The starting design is a nanobody (VHH) directed at a DUF4160 domain-containing protein from a Planctomycetaceae bacterium.

Target sequence: MTVRKEYRVNGTDNYVIDAVPQADGTYVVYPRLHPPDKHGRGGAHHHLMAGGHICVSAGREPRSAEQAVKIGRCWAEGWSEYNRTGRFPGS

Starting nanobody: QVQLVESGGGLVQSGDSLRLSCTASGRISSLSSLGWYRQAPGKRRELVADIYSGGFTDYADSVKGRFTISRDNTKDTVYLQMNSLKPEDTAVYYCNAFDLGRDRDYWGKGTQVTVSS

A model of the two together, with the target as the first chain:
Amino acid sequence: MTVRKEYRVNGTDNYVIDAVPQADGTYVVYPRLHPPDKHGRGGAHHHLMAGGHICVSAGREPRSAEQAVKIGRCWAEGWSEYNRTGRFPGS
Amino acid sequence: QVQLVESGGGLVQSGDSLRLSCTASGRISSLSSLGWYRQAPGKRRELVADIYSGGFTDYADSVKGRFTISRDNTKDTVYLQMNSLKPEDTAVYYCNAFDLGRDRDYWGKGTQVTVSS
Repeated sequence: MTVRKEYRVNGTDNYVIDAVPQADGTYVVYPRLHPPDKHGRGGAHHHLMAGGHICVSAGREPRSAEQAVKIGRCWAEGWSEYNRTGRFPGS
Repeated sequence: QVQLVESGGGLVQSGDSLRLSCTASGRISSLSSLGWYRQAPGKRRELVADIYSGGFTDYADSVKGRFTISRDNTKDTVYLQMNSLKPEDTAVYYCNAFDLGRDRDYWGKGTQVTVSS
């Protein structure tokens, strides 16, 4: 089942993030609502792909809702920092 | 590559407190989250506590109100303060770091916590 989480980061940045199960037992994580990209940098810099999902490495796809939700929360906090500083944490 | 080293585990009695430390070989301020997991014999590894880059914390229901996760970025160290310990808290405790940007989990080797009744 899709798990939806809503976050407010730094008191200003609102997120709605879906963890969507796939037929193969993995999850894809979609930030359905997020602040706009203030810098216009590509997915290599902020991990949001053109298809609207969070980028993960092949073979490291989350296989539980818990892991997918963790990825979404980490991404939301990273996106807010990226907008503030121009750099996603760990990049 | 981040290396994590836990310390502070040991044998204590029910009701005691213990503070675990985990020191990283790199800057923890650049990591997406830091946390503690535990694994008791015959059980799956379970989340105990996470702290995220923005300061949000998440705890397992079984430890809420008793355990506190914190970090000191100047020492590249994450802590788990464990109060009111119970025999059910007996486990190997693992430090975890997650770097979403590199899509990498890092794990320490673990430190044993044993709580006798």

Residues are numbered sequentially along each chain, not by an antibody scheme. Nothing here is measured; every structure and outcome is predicted.

The binder sits against a target helix. Its Tyr52, in CDR2, rests on the helix's Arg73, Cys74 and Glu77, while Tyr37, Asp50 and Asn96 make polar contacts with the target's Lys70. From CDR3, Phe98 and Leu100 flank the target's Cys74, and Asp103 reaches a target loop at Ser57 and Arg60. Each round mutates the parent sequence, the best binder design so far.

## Round 1: position 52

With tryptophan in place of Tyr52, predicted affinity declines sharply. Tyrosine lies against the target's Arg73, Cys74 and Glu77, but the mutant cannot be placed reliably. The larger ring may not fit, though that is uncertain. The parent sequence stays.

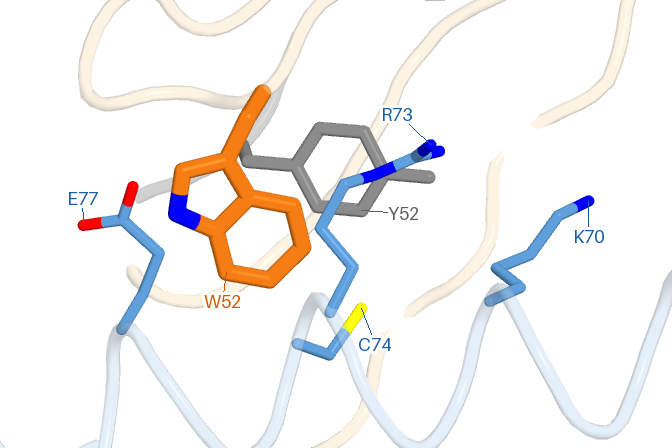
Tryptophan in place of Tyr52 near the target's Arg73, Cys74 and Glu77, with the old side chain gray, the new one orange and target residues blue. Each close-up shows one of several predicted models, with close polar atoms joined by dashes; only those that persist from model to model count as bonds in the text.

## Round 2: position 56

The model suggests that glycine in place of Phe56 leaves affinity much higher than before. The CDR2 phenylalanine only grazes the target's Glu77, whereas the backbones of Gly56 and neighboring Gly55 both hydrogen-bond to it. Shedding the ring probably lets the loop settle around the carboxylate. This becomes the parent sequence.

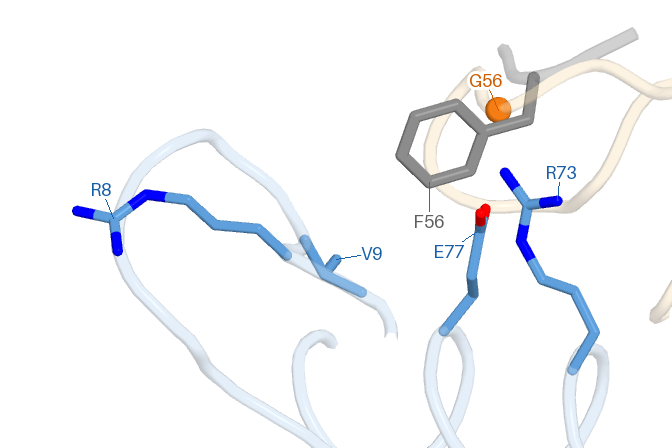
Glycine in place of Phe56, with the target's Val9, Arg73 and Glu77.

## Round 3: position 103

The mutant with leucine in place of Asp103 should bind less avidly than the parent sequence. Aspartate hydrogen-bonds to the target's Ser57 and Arg60. Leucine rests against the target's Val56, Arg60 and Ile71 but makes none of those bonds, and the greasy contact apparently does not compensate. It is dropped.

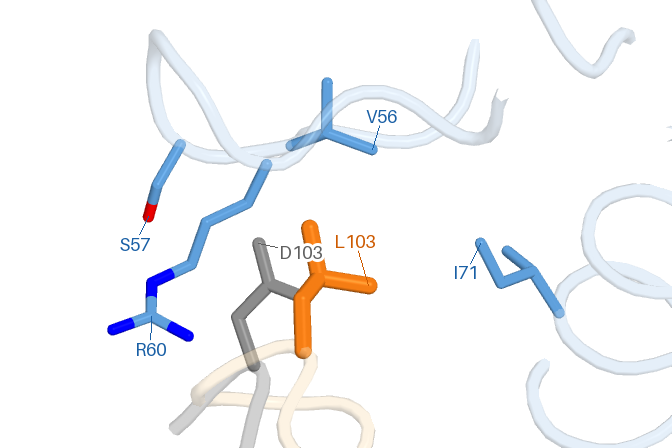
Leucine in place of Asp103, with the target's Val56, Ser57, Arg60 and Ile71.

## Round 4: position 103

Asparagine in place of Asp103 seems to enhance predicted affinity. Like leucine, it meets the target's Val56, Arg60 and Ile71, but it also hydrogen-bonds to Gln67 and the Arg60 backbone. The binder's Gly101 takes up a backbone bond to the target's Ser57, although Asp50 loses its salt bridge to the target's Lys70. A neutral amide may suit this partly polar, partly greasy spot. Asn103 is carried forward.

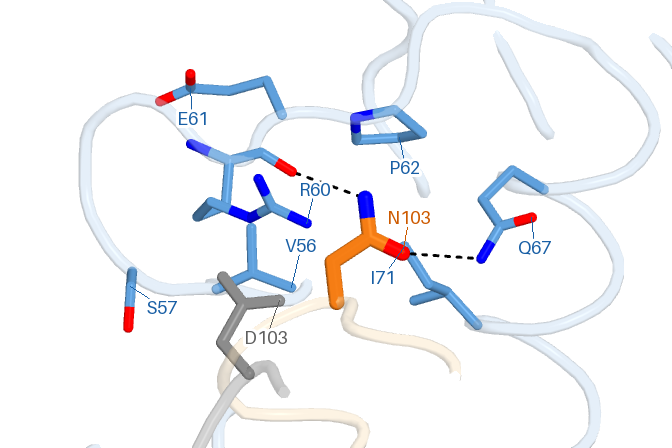
Asparagine in place of Asp103, with the target's Val56, Arg60, Gln67 and Ile71.

## Round 5: positions 57 and 100

With aspartate in place of Thr57 and isoleucine in place of Leu100, computed affinity will probably decrease. Binder position 57 remains peripheral. Isoleucine keeps the target's Cys74, Trp75 and Phe88 but trades His47 for Ile71. Either the altered branching or the new charge could be responsible, and neither is kept.

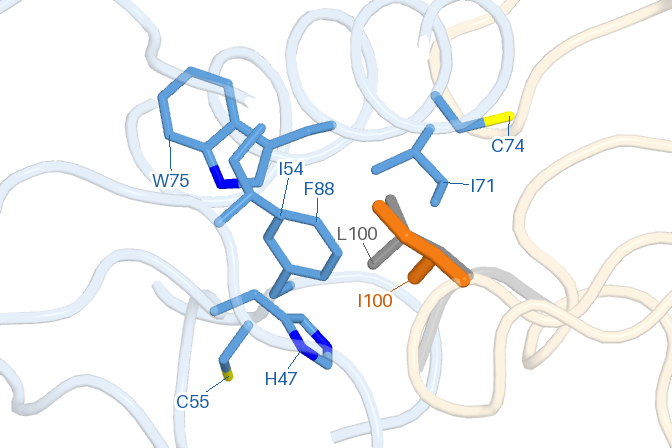
Isoleucine in place of Leu100, with the target's His47, Ile71, Cys74, Trp75 and Phe88.

## Round 6: position 104

The variant with lysine in place of Arg104 roughly matches the parent sequence in the prediction. Both side chains are positive and only brush the target's Arg60, so little changes. Arginine stays.

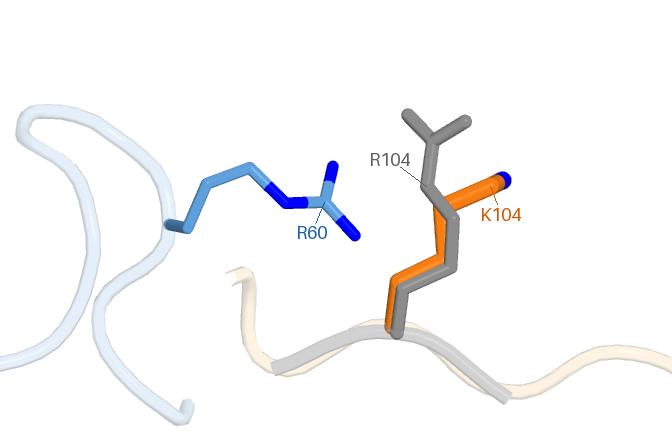
Lysine in place of Arg104, beside the target's Arg60.

## Round 7: position 98

For the variant with leucine in place of Phe98, modelled affinity declines steeply. Phenylalanine spans the target's Lys70, Ile71 and Cys74; leucine misses Ile71, and the binder's Leu100 loses the target's His47. The broad ring may both cover the helix and brace CDR3. Phenylalanine is retained.

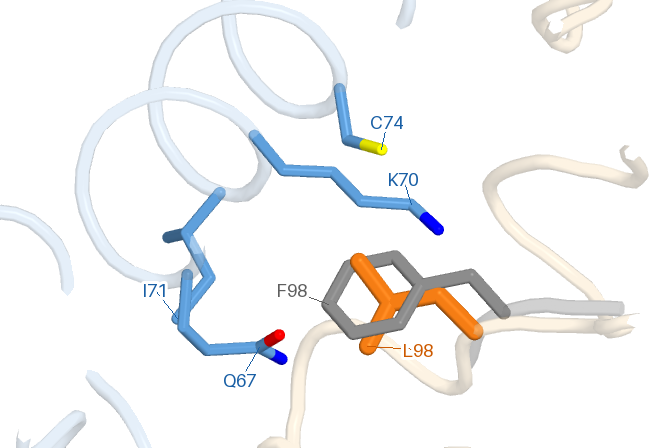
Leucine in place of Phe98, with the target's Lys70, Ile71 and Cys74.

## Round 8: position 52

The model suggests that phenylalanine in place of Tyr52 leaves affinity about where it was. The ring still lies on the target's Arg73, Cys74 and Glu77, so the hydroxyl appears dispensable. The parent sequence is unchanged.

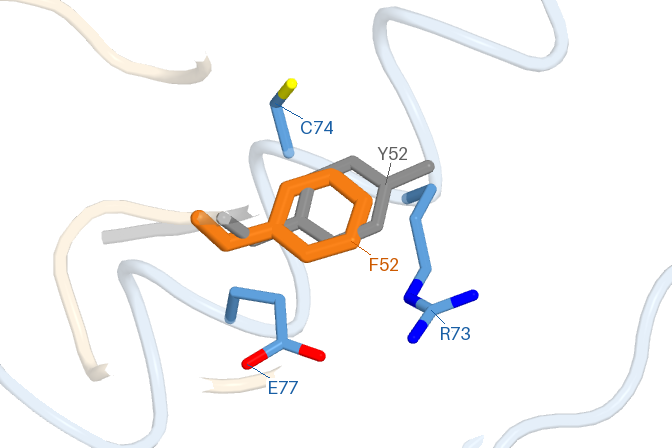
Phenylalanine in place of Tyr52, with the target's Arg73, Cys74 and Glu77.

## Round 9: positions 32 and 55

The mutant with glutamine in place of Ser32 and serine in place of Gly55 should bind much as the parent sequence does. In CDR1, glutamine keeps the contact with the target's Cys74 and adds a hydrogen bond to its Pro89 backbone, without evident benefit. Binder position 55 has no stable contact before or after. Neither is adopted.

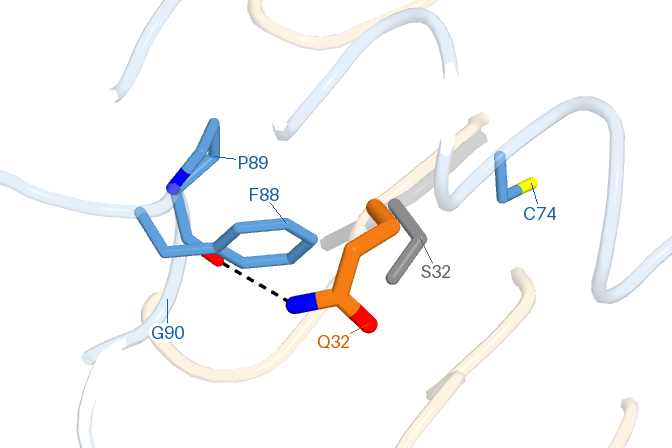
Glutamine in place of Ser32, with the target's Cys74 and Pro89.

## Round 10: positions 100 and 104

Lysine in place of Leu100 with tryptophan in place of Arg104 seems to diminish predicted affinity greatly. Leucine nestles among the target's His47, Cys74, Trp75 and Phe88; lysine keeps only Cys74, and tryptophan finds no lasting partner. A charge in that hydrophobic pocket is a plausible cause, though untested alone. Both are discarded.

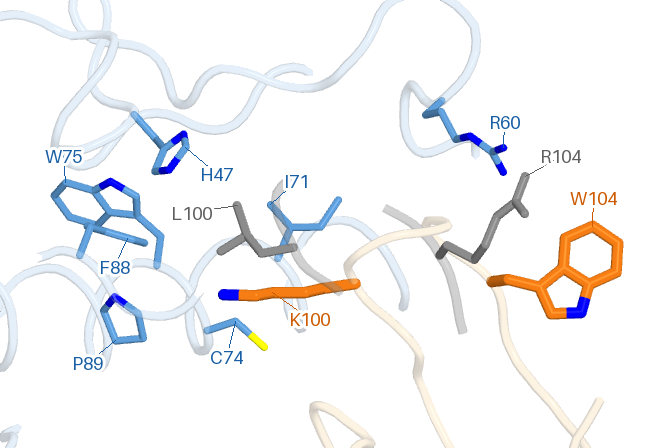
Lysine in place of Leu100 and tryptophan in place of Arg104, with the target's His47, Arg60, Cys74, Trp75 and Phe88.

## Round 11: position 98

With glycine in place of Phe98, affinity is expected to decrease severely. The position loses the target's Lys70, Ile71 and Cys74 altogether, and the binder's Gly101 lets go of the target's Ser57, again suggesting that the ring supports its loop. The parent sequence stands.

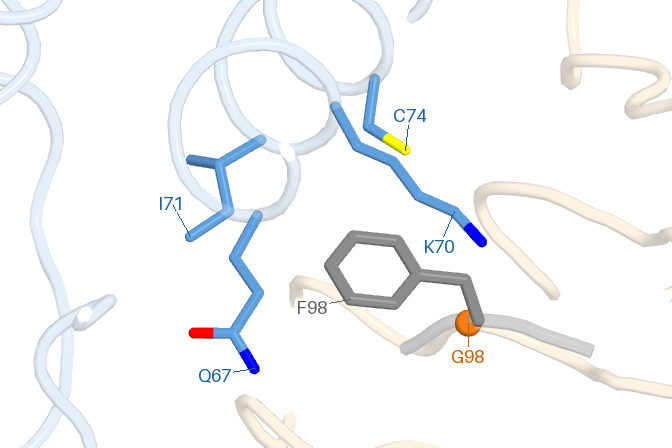
Glycine in place of Phe98, with the target's Lys70, Ile71 and Cys74.

## Round 12: position 98

In the model, asparagine in place of Phe98 underperforms the parent sequence by a wide margin. Of the ring's three target partners only Lys70 remains, and the binder's Asn103 and Asp105 lose hydrogen bonds to the target's Gln67. A small amide seems a poor cover for this nonpolar patch, and it is rejected.

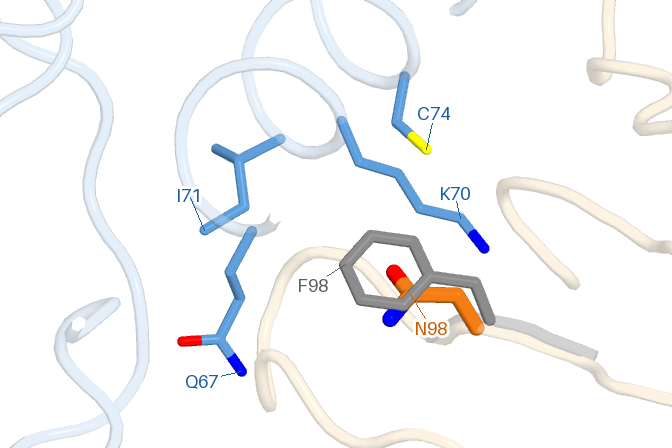
Asparagine in place of Phe98, with the target's Gln67, Lys70, Ile71 and Cys74.

## Round 13: positions 52 and 103

For the variant with tryptophan in place of Tyr52 and threonine in place of Asn103, predicted affinity declines heavily. Tryptophan adds the target's Lys70 to tyrosine's contacts. Threonine gains a bond to the target's Ser57 backbone but loses Ile71 and Gln67. Tryptophan fared badly alone in round 1, so threonine's share is unclear. Neither is kept.

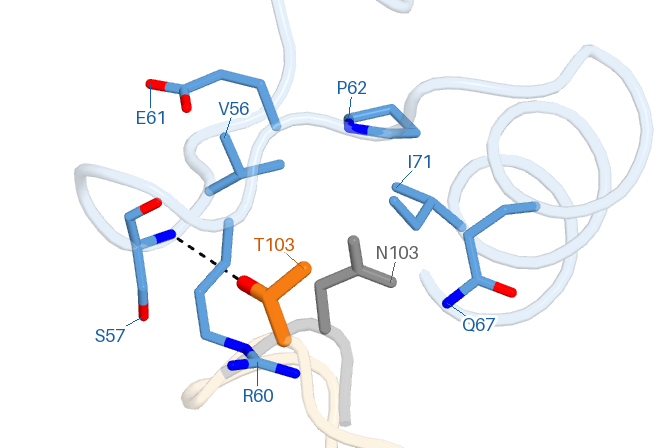
Threonine in place of Asn103, with the target's Ser57, Arg60, Gln67 and Ile71.

## Round 14: positions 52 and 54

The model suggests that phenylalanine in place of Tyr52 with alanine in place of Gly54 leaves affinity higher than before. The ring's contacts are unchanged. Where glycine only skims the surface, alanine rests on the target's Glu77 and Glu81, and binder positions 54 to 56 all make backbone hydrogen bonds to Glu77. The binder's Ser53 also bonds to the target's Gly78 backbone. Since phenylalanine alone was neutral, alanine probably supplies the gain, perhaps by steadying the turn. Both enter the parent sequence.

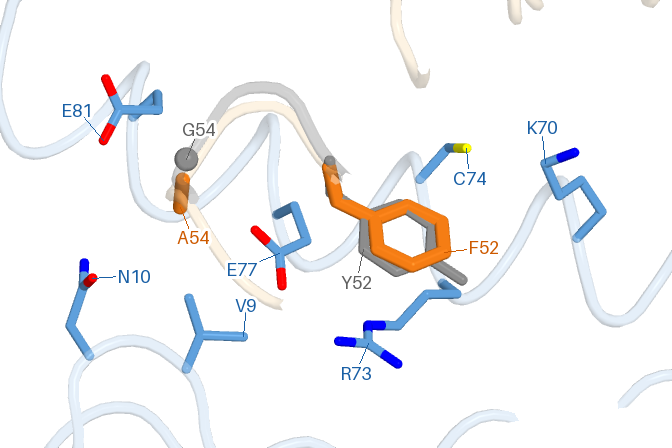
Phenylalanine in place of Tyr52 and alanine in place of Gly54, with the target's Arg73, Cys74, Glu77 and Glu81.

## Round 15: positions 58 and 98

The mutant with lysine in place of Asp58 and isoleucine in place of Phe98 should bind far less avidly than the parent sequence. Reversing the charge removes a salt bridge to the target's Arg73, and isoleucine, like leucine, misses the target's Ile71. Either could contribute, and both are dropped.

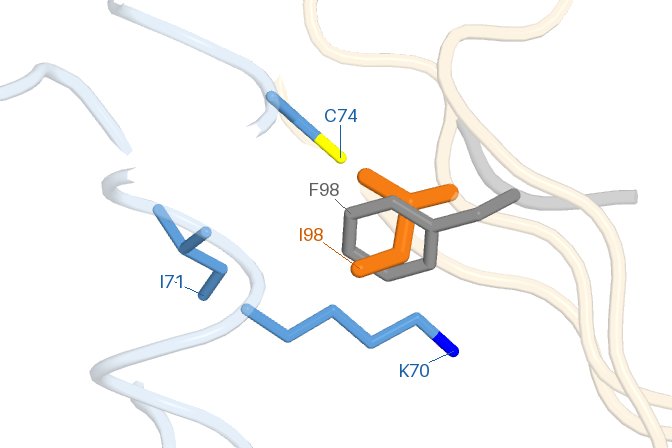
Isoleucine in place of Phe98, with the target's Lys70, Ile71 and Cys74.

## Round 16: position 54

Aspartate in place of Ala54 seems to diminish modelled affinity drastically. It sets a negative charge beside the target's Glu77, and the backbone bonds from binder positions 54 to 56 vanish. Repulsion probably displaces the turn. Alanine stays.

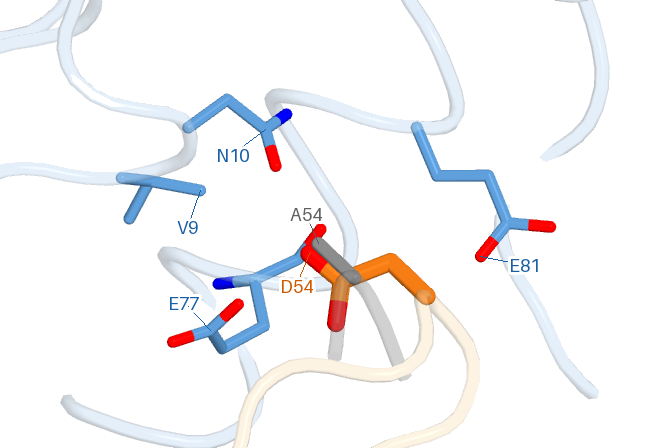
Aspartate in place of Ala54, with the target's Glu77 and Glu81.

## Round 17: positions 32 and 55

With lysine in place of Ser32 and glutamate in place of Gly55, computed affinity will probably fall a long way. Lysine leaves the target's Cys74 for Pro89, and glutamate lacks glycine's backbone bond to the target's Glu77. Acid near acid may again be costly, but the two effects cannot be separated. The parent sequence holds.

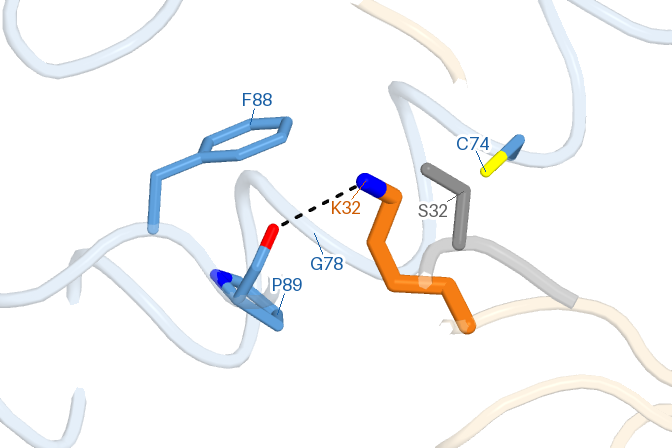
Lysine in place of Ser32, with the target's Cys74 and Pro89.

## Round 18: positions 29 and 32

The pairing of asparagine in place of Ser29 and valine in place of Ser32 is predicted to underperform the parent sequence. Position 29 stays marginal, and valine adds the target's Pro89 to Cys74. However, the binder's Ala54 loses its hold on the target's Glu77, so the CDR1 changes may disturb CDR2. Both serines remain.

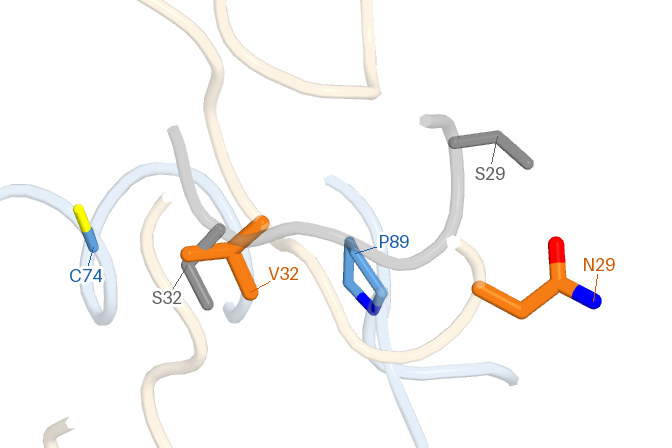
Valine in place of Ser32 and asparagine in place of Ser29, with the target's Cys74 and Pro89.

## Round 19: position 100

For the variant with phenylalanine in place of Leu100, predicted affinity declines. The ring keeps the target's His47, Ile71, Cys74 and Trp75 and adds Phe88, while the binder's Asn103 loses the target's Val56. Crowding is possible, but the contacts do not clearly explain the loss. Leucine stays.

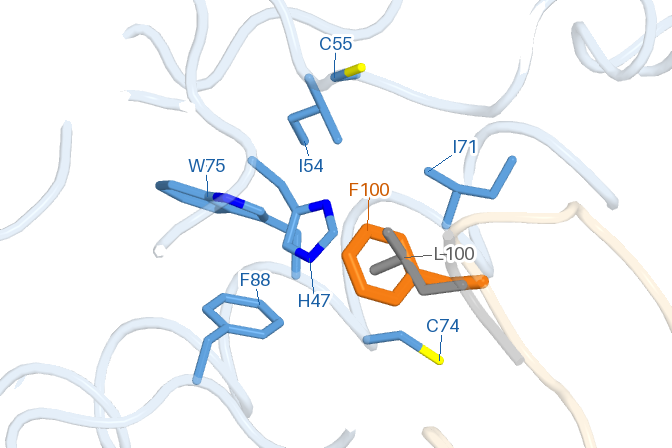
Phenylalanine in place of Leu100, with the target's His47, Ile71, Cys74, Trp75 and Phe88.

## The final design

The best design comes from round 14 and carries Phe52, Ala54, Gly56 and Asn103. Its interface is modelled with confidence, and it is predicted to bind far better than the starting nanobody.

Final sequence: QVQLVESGGGLVQSGDSLRLSCTASGRISSLSSLGWYRQAPGKRRELVADIFSAGGTDYADSVKGRFTISRDNTKDTVYLQMNSLKPEDTAVYYCNAFDLGRNRDYWGKGTQVTVSS

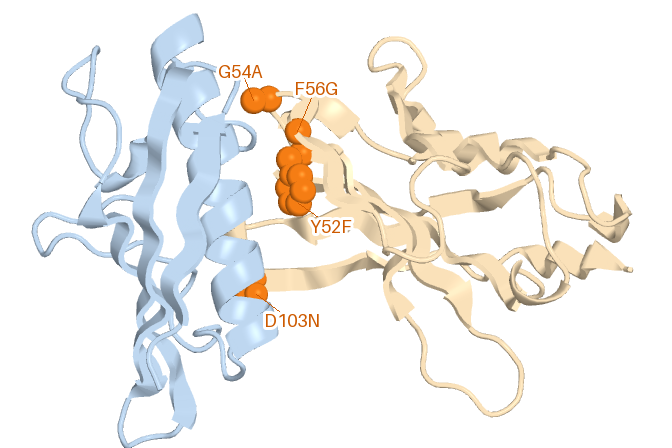
The final complex, with the target pale blue, the binder pale orange and side chains that differ from the start as orange spheres.

## What the target wants

The predictions favor hydrophobic cover around the target's Cys74: phenylalanine at binder position 98, leucine at 100, and phenylalanine or tyrosine at 52. They also favor a compact CDR2 turn, Ala54, Gly55 and Gly56, that offers its backbone to the target's Glu77. At binder position 103 they prefer asparagine, which both packs and hydrogen-bonds near the target's Arg60. Ser32 and Asp58 are reasonable to keep, though neither is tested alone, and position 104 accepts arginine or lysine.

The predictions argue against tryptophan at 52, smaller residues at 98, phenylalanine at 56 or 100, leucine at 103 and an acid at 54. On weaker evidence from paired mutations, they also discourage charges at 55 and 100.